The binder covered a patch of the DUF3870 domain-containing protein made up of loops, including the N-terminal tail, and parts of the neighbouring strands and helices. Everything said here about structures and binding outcomes comes from computation rather than measurement.

Target sequence: MGVTKTVFIAGYARLPQGMAAKHMFESMTITAEIEPKYGVILAADCTLITELGKNFIRQLLRGYSLNDGIEGLIDAVHQSYKGKATSALIAALRDLDHQYHSMHKG

Starting minibinder, 88 residues: DNRILKIASHPDIQEILEKVYLSAKEKHENVPPKKVSKYYLRYVFYKEFEKYPDIDIEVTDEDVDKLFSILHPIIVKIFDEEDKLKNQ

Predicted complex (target, then binder):
């Protein structure tokens, strides 16, 4: 058994706020400390404004494995998070997943 | 097959697996049985295994993967049956 090393990966999304709102974007960064062998998220944070929103993301992501795919987290967001940031959260999660798996394809 | 049984029978490995099972139970408090990730449990196994630097049995990454391919479905089934009993 080798020593566990972790990596920090960020998922980023910037989404327009409707058809006429070109000056208004919803942006989201989700950062995660990941054990890369099993894809386990050890810690996470995000750019939601409130501590309650940040804690939701921290608790949701902690212990989740990206090797199970991202859809479990997306489903959980749909079930548990109702707000304007939902689409940006989901897009940032998909970008996080892409960054993680791109790292392994090398 | 005999190799995985020898590993699973080792006293220190059984102690590690007991801690992995407790971690699975803790995780199950917040997720359905199918959402208790086999990858998370493998990670817990590795973290606990690091605490035994003088262990007298060799365990490879392939051994761990095989062990949990057997154990994870069993753990999920146990939790499914426990959940059904709670709802009676």
């Amino acid at each position: 058994m080798g020593v566990t090393k972790t990596v920090f990966i960020a998922g980023y999304a910037r989404l327009p706020q409707g058809m006429a709102a070109k000056h208004m974007f919803e942006s989201m960064t989700i950062t995660a400390e990941i054990e890369p062998k099993y894809g386990v998220i050890l810690a996470a944070d995000c750019t939601l404004i409130t501590e309650l929103g940040k804690n939701f993301i921290r608790q949701l992501l902690r212990g989740y494995s990206l090797n199970d795919g991202i859809e479990g987290l997306i489903d959980a967001v749909h079930q548990s998070y109702k707000g304007k940031a939902t689409s940006a959260l989901i897009a940032a999660l998909r970008d996080l997943d892409h960054q993680y798996h791109s790292m392994h394809k090398g | 097959d005999n190799r995985i049984l020898k590993i699973a029978s080792h006293p220190d490995i059984q102690e590690i697996l007991e801690k992995v099972y407790l971690s699975a139970k803790e995780k199950h408090e917040n997720v359905p049985p199918k959402k208790v990730s086999k990858y998370y449990l493998r990670y817990v196994f590795y973290k606990e295994f690091e605490k035994y630097p003088d262990i007298d049995i060799e365990v490879t990454d392939e051994d761990v993967d095989k062990l949990f391919s057997i154990l994870h479905p069993i753990i999920v089934k146990i939790f499914d049956e426990e959940d059904k009993l709670k709802n009676q």

In the starting model, the binder's third helix supplied most of the interface. Its Tyr39 lay against target Tyr38, Ser65, Asn67 and Asp68, and its Tyr43 against target Glu35, Val40 and Leu42. Each candidate carried substitutions in the binder and was compared with the parent sequence, meaning the best design up to that point.

Carrying S37D+R42Q, the binder was predicted to bind worse than the parent sequence. Ser37, in the loop before helix 3, had hydrogen-bonded to target Asp68, while Arg42 had rested on target Tyr38. The candidate could not be placed reliably, so its contacts are unknown. Repulsion between the new aspartate and target Asp68 is a plausible cause, though neither substitution was tested alone.

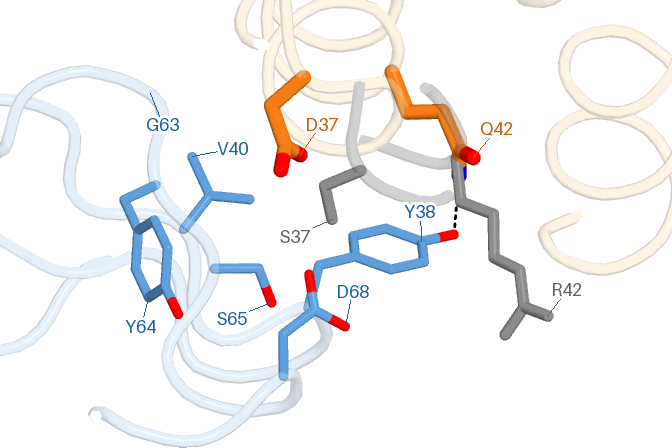
S37D+R42Q near target Tyr38, Ser65 and Asp68, with old side chains in gray, new ones in orange and target residues in blue. In every panel, a dashed line is a polar contact in that particular model; the text follows the consensus of the predictions, so the two can differ.

The computed effect of K27F was positive for binding, and this candidate became the parent sequence. Lys27, in helix 2, had hydrogen-bonded to the backbone of target Arg62 and touched Gly63. Phenylalanine gave up that bond and lay against both residues, suggesting that nonpolar coverage of this loop was worth more.

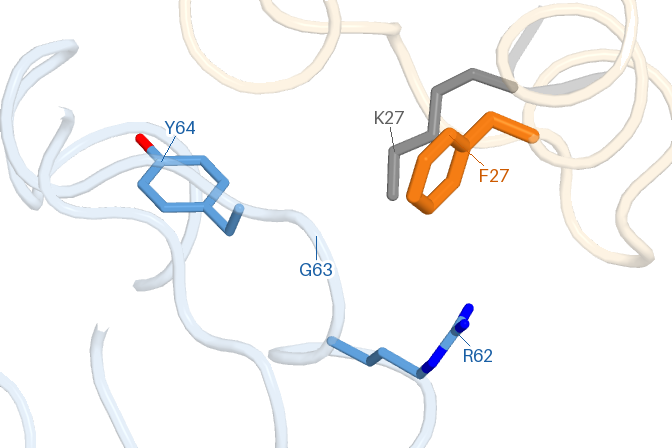
K27F beside target Arg62, Gly63 and Tyr64.

Relative to the parent sequence, K34Q+F45W left the predicted interaction about as strong and was not kept. In the binder's loop, Lys34 had hydrogen-bonded to the backbone of target Gln59 and Arg62, whereas glutamine bonded to that of Leu60. In helix 3, Phe45 had touched target Met1, but tryptophan found no steady partner.

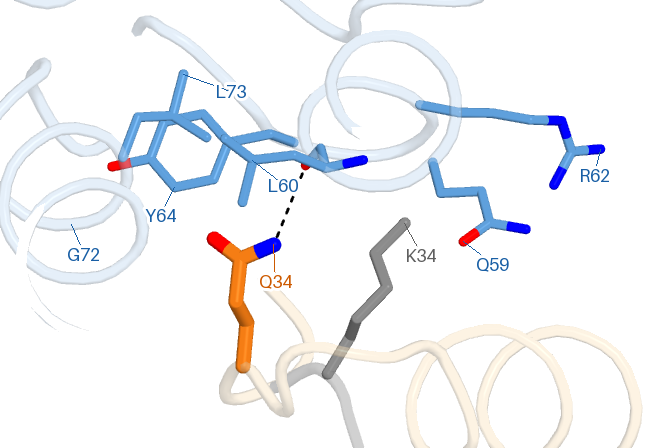
K34Q among target Gln59, Leu60 and Arg62.

Following F27L+R42Q, the complex was predicted to be far more stable, and both substitutions were carried forward. Leu27 still covered target Arg62 and Gly63, and Gln42 still met target Tyr38. The gains lay elsewhere: binder Glu26 formed a salt bridge with target Arg62, and binder Lys34 reached target Tyr64 and the Leu60 backbone. The smaller side chains may have let the surfaces settle together, but the credit cannot be divided between them.

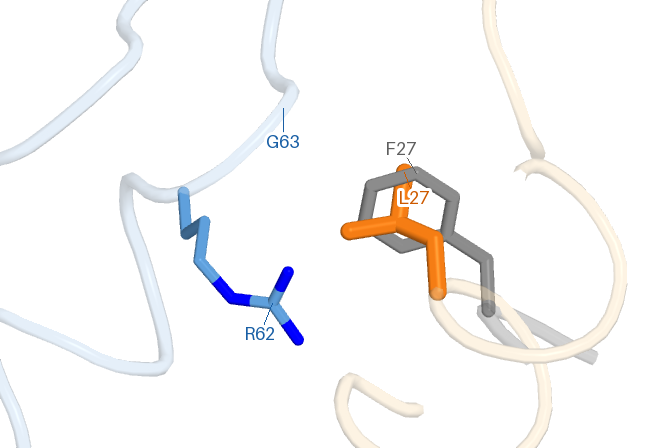
F27L next to target Arg62 and Gly63.

With Y46V, the binder was expected to bind better, so valine entered the parent sequence. Tyr46, in helix 3, had touched target Met1 and Tyr38, hydrogen-bonding to the latter. Valine lost the bond but nestled against target Met1, Gly2, Val3 and Tyr38. Binder Asp61 and Val64 also reached target Met1, and binder Tyr40 reached target Val40. A compact hydrophobic group probably left more room for the target's tail.

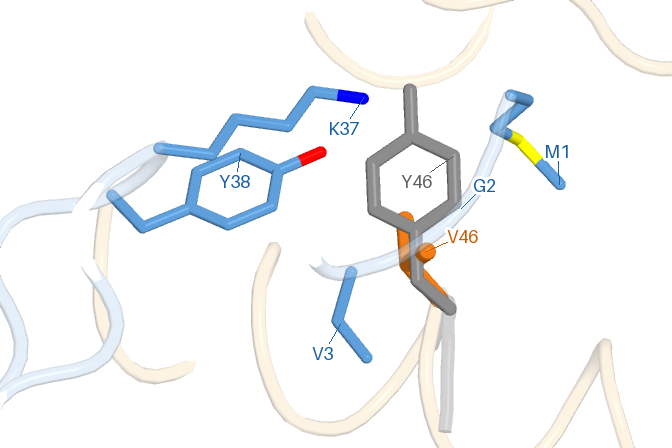
Y46V with target Met1, Gly2, Val3 and Tyr38.

Computed against that parent sequence, Q42F+D61T was strongly negative for binding. Phenylalanine kept the glutamine's contact with target Tyr38. Asp61, in helix 4, had touched target Met1 and formed a salt bridge with target Lys37, but neutral threonine only grazed them. Binder Tyr40 also left target Val40. The missing charge pair is a likely contributor, although the added ring may share the blame.

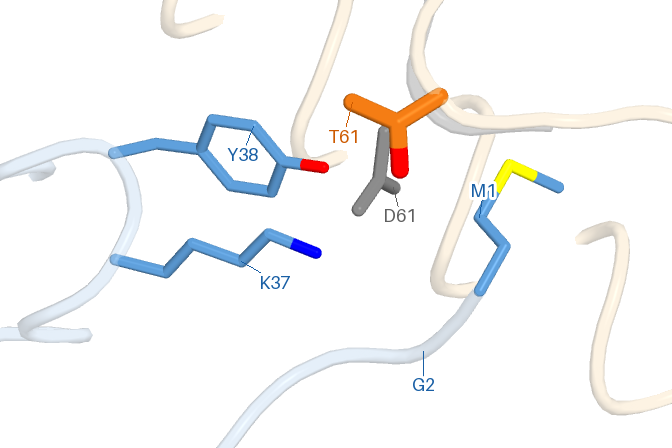
D61T near target Met1 and Lys37.

Q42V+K47Q, both in helix 3, made the modelled interaction weaker. Valine stayed on target Tyr38, and Gln47 settled against target Val3, which the lysine had only brushed. Binder Phe45 gained target Met1, while binder Tyr40 lost target Val40. These mixed changes do not readily explain the decline.

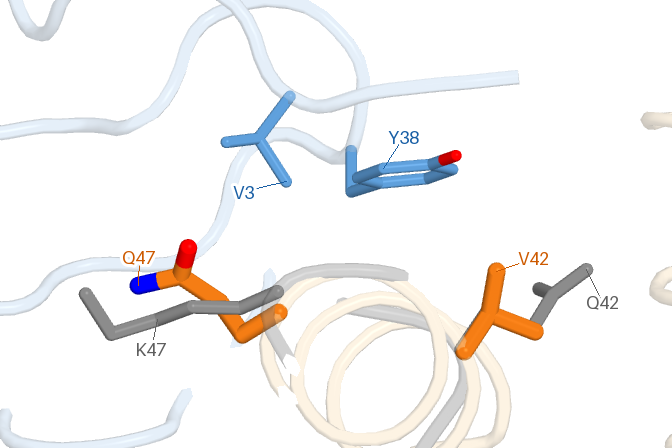
Q42V+K47Q alongside target Val3 and Tyr38.

After K34F+Y40T, the predicted complex was much less stable. Phe34 kept the contact with target Tyr64 and added Gly72, but could not replace the lysine's hydrogen bond to the target Leu60 backbone. Thr40, in helix 3, retained target Val40 and Gly63 and bonded to the latter's backbone. Other binder contacts with target Gln59, Val3 and Met1 disappeared, suggesting a wider shift that either substitution could have caused.

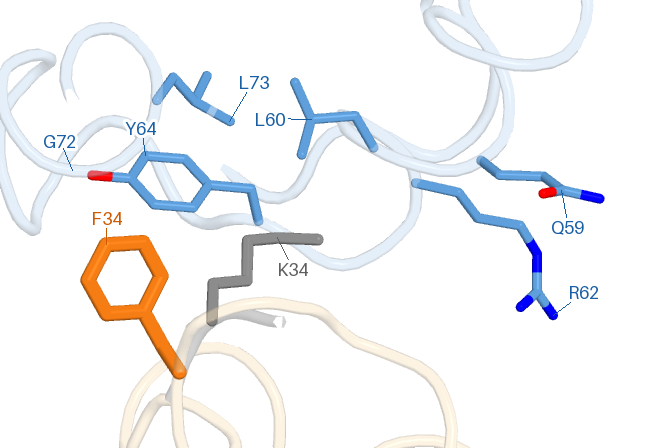
K34F among target Leu60, Tyr64 and Gly72.

Carrying Y40L alone, the binder was predicted to bind far worse. Tyrosine had lain against target Val40 and Gly63, whereas leucine scarcely reached them. Binder Glu26 and Leu27 both lost target Arg62, and binder Val31 lost target Gln59. A poor local fit may thus have loosened the neighbouring contacts.

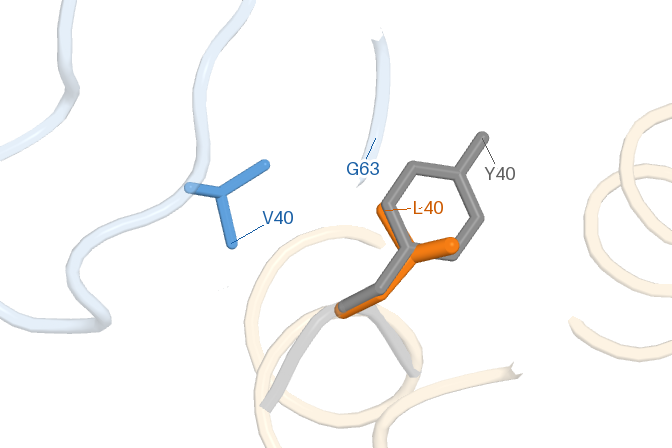
Y40L opposite target Val40 and Gly63.

For Y40F, the computed outcome was essentially flat, and tyrosine stayed. Phenylalanine held on to target Gly63 but not Val40, and binder Val31 again left target Gln59. Neither those lost contacts nor the tyrosine hydroxyl seemed essential. Glycine leaves its backbone exposed, which can suit a flat ring.

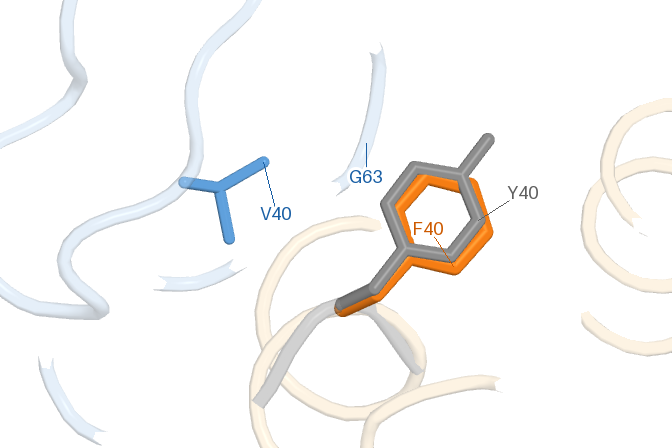
Y40F beside target Val40 and Gly63.

Relative to the parent sequence, P33N made the predicted interaction neither stronger nor weaker. The loop proline had skimmed target Ala76, Gln79 and Ser80, and asparagine hydrogen-bonded to that serine. Such bonds at an interface edge often earn little because they replace bonds to water.

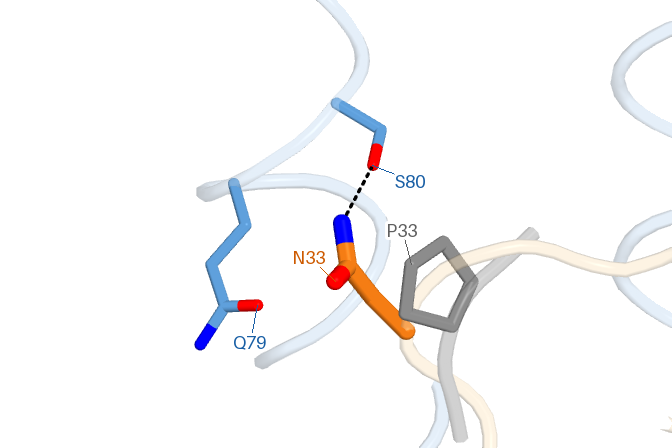
P33N near target Gln79 and Ser80.

Following L27A, the modelled complex was less stable. Alanine made no lasting contact where leucine had covered target Arg62 and Gly63, and binder Glu26 lost its salt bridge. Together with K27F, this suggested that the position needed both nonpolar character and reach.

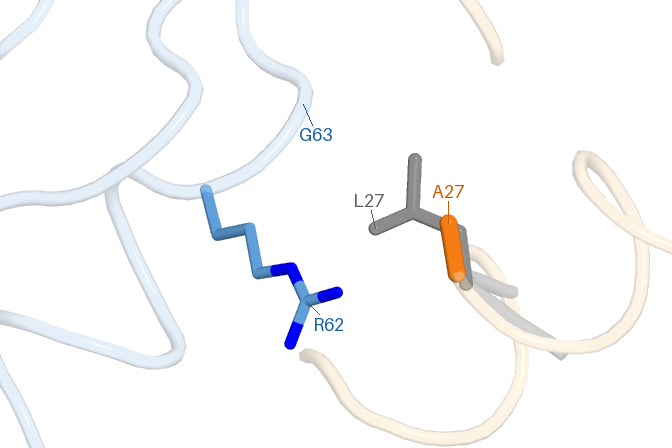
L27A with target Arg62 and Gly63.

With K47H, the binder was expected to bind much like the parent sequence. Histidine, like lysine, only brushed target Val3, consistent with a peripheral position. Binder Glu50 picked up target Gly2 and binder Val31 lost target Gln59, with no evident net effect.

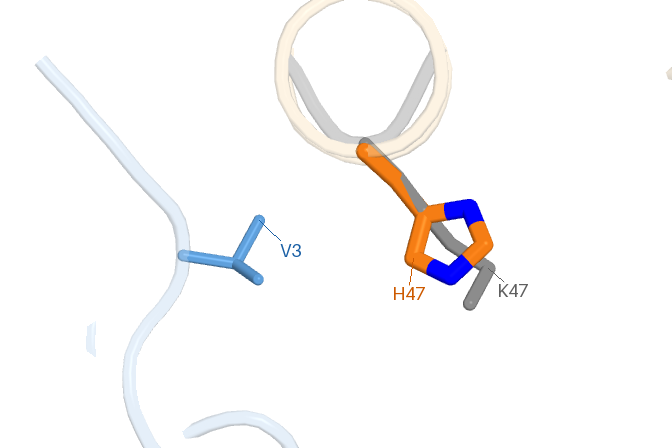
K47H next to target Val3.

The computed result for Y40N was also about level. Asparagine replaced the ring's contacts with target Val40 and Gly63 by a hydrogen bond to the Gly63 backbone. Apparently either a ring or a small amide could engage this glycine, which leucine had hardly done. The bond was no guarantee, however, since K34F+Y40T had one too.

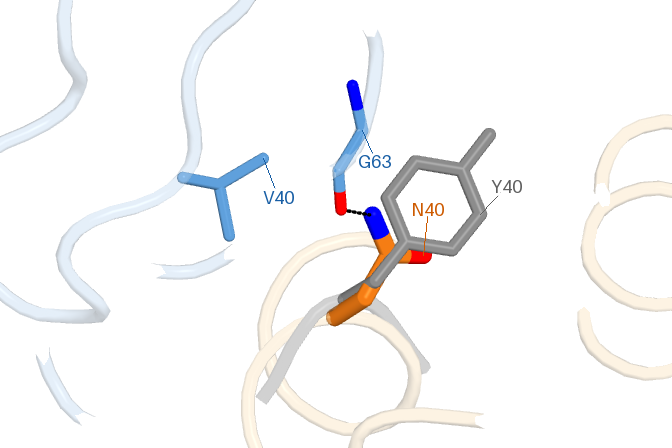
Y40N facing target Val40 and Gly63.

Compared with the parent sequence, E50W+D61Q weakened the predicted interaction. Glu50, in helix 3, had hydrogen-bonded to the backbone of target Val3, while tryptophan lay on target Met1 and bonded to its backbone. Gln61 traded the aspartate's salt bridge and Met1 contact for hydrogen bonds to target Lys37 and Tyr38, and binder Val46 lost that tyrosine. Removing the charge at position 61 again accompanied a decline, again with a second substitution present.

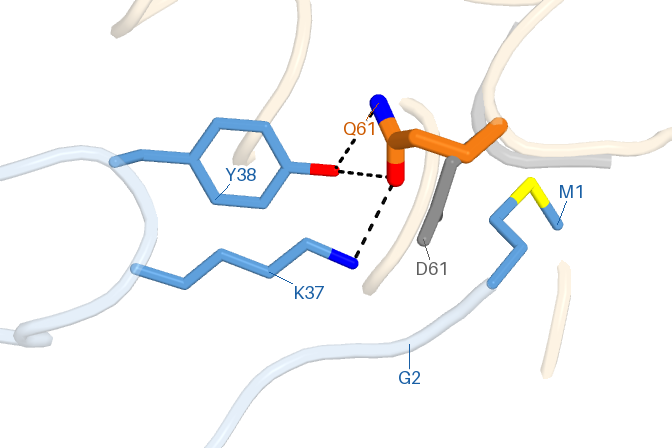
D61Q near target Met1, Lys37 and Tyr38.

After S37N, the complex was computed to be less stable. Asparagine lost serine's hydrogen bond to target Asp68 and made only glancing contact with Gly63, Ser65 and Asp68, while binder Tyr40 slipped off target Val40. Polarity alone seemed insufficient, perhaps because the longer side chain misplaced its donor.

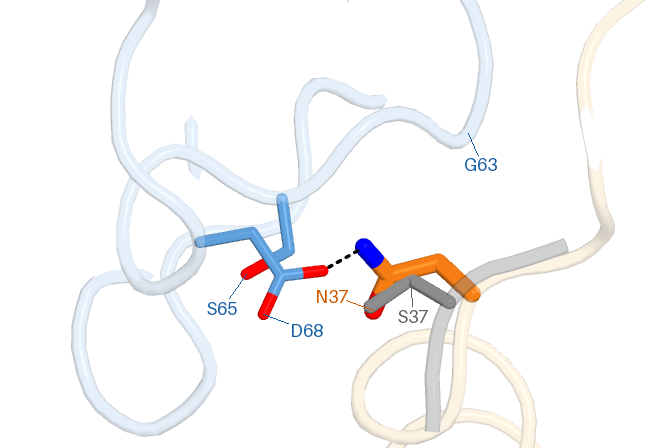
S37N among target Gly63, Ser65 and Asp68.

Carrying V31L, the binder was predicted to bind about as well as the parent sequence, which stayed unchanged. The loop valine had touched target Gln59 and Leu60, and leucine touched Gln59 and Arg62, apparently an even trade.

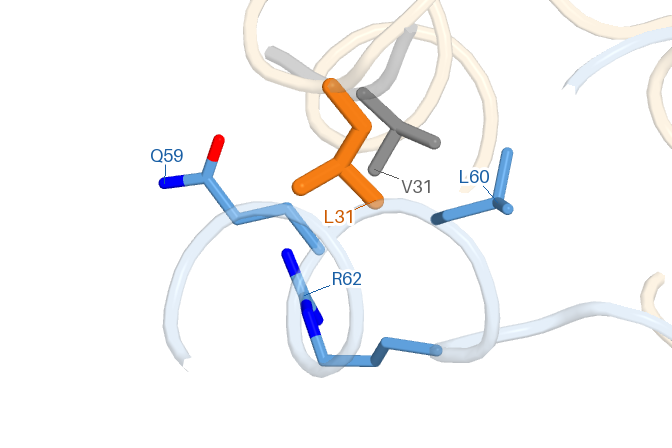
V31L beside target Gln59, Leu60 and Arg62.

The computed effect of S37L was strongly negative for binding. Leucine cannot make serine's side-chain hydrogen bond to target Asp68, and no dependable arrangement of the complex emerged. All three replacements for Ser37 were larger and lacked its hydroxyl, which suggests a tight polar site.

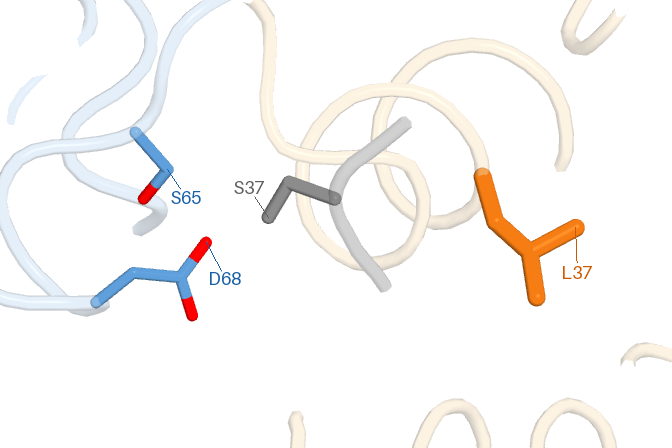
S37L, overlaid on the parent sequence's pose, with target Ser65 and Asp68.

Relative to the parent sequence, P33L+F49Y made the predicted interaction stronger, and both substitutions were kept. Where proline had hardly met the target, Leu33 lay against target Tyr64. Tyr49, in helix 3, retained phenylalanine's contact with target Met1. Binder Val31 gained target Arg62 and binder Glu50 gained target Gly2, although binder Lys34 lost its bond to target Leu60. The new hydrophobic contact is an appealing explanation, but neither substitution was isolated.

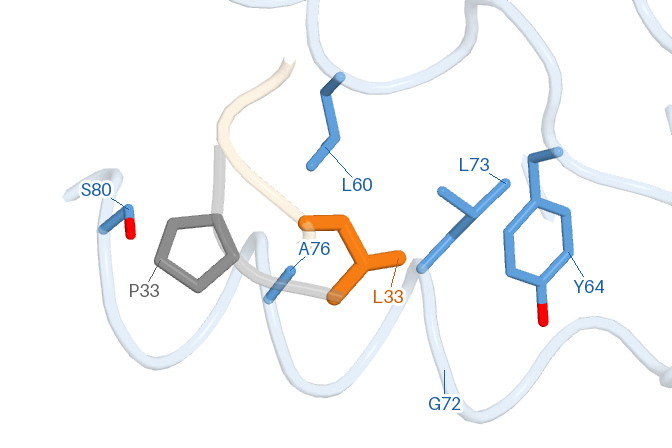
P33L among target Leu60, Tyr64 and Ala76.

That candidate was the best overall. It differed from the start by K27L+P33L+R42Q+Y46V+F49Y and was predicted to bind far better, with a confidently modelled interface.

Final sequence: DNRILKIASHPDIQEILEKVYLSAKELHENVPLKKVSKYYLQYVFVKEYEKYPDIDIEVTDEDVDKLFSILHPIIVKIFDEEDKLKNQ

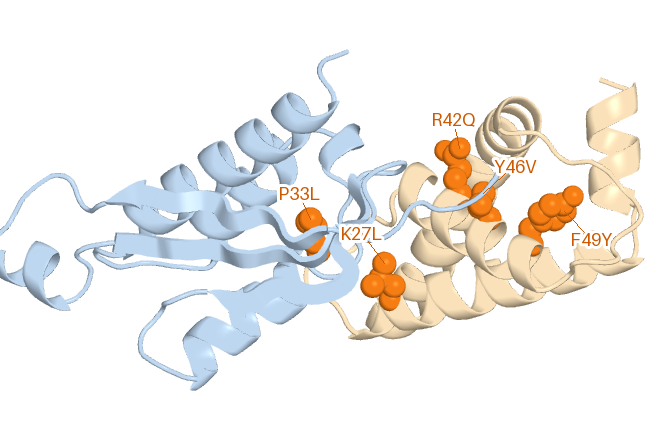
The whole final complex, with the target in pale blue, the binder in pale orange and side chains that differ from the start as orange spheres.

Taken together, the predictions favored a medium or large nonpolar side chain at binder position 27, over target Arg62 and Gly63, and a compact hydrophobic one at 46, against the target's N-terminal tail. They favored serine at 37 for its bond to target Asp68, and an aromatic ring or asparagine at 40 to engage target Gly63. Binder Tyr39 and Tyr43 remained central to the interface but were never varied.

Support for binder Gln42 on target Tyr38, binder Leu33 on target Tyr64, binder Tyr49 on target Met1 and an acid at 61 facing target Lys37 came only from paired substitutions. The changes the predictions argued against were enlarging position 37, placing leucine at 40, trimming 27 to alanine and, less certainly, removing the charge at 61.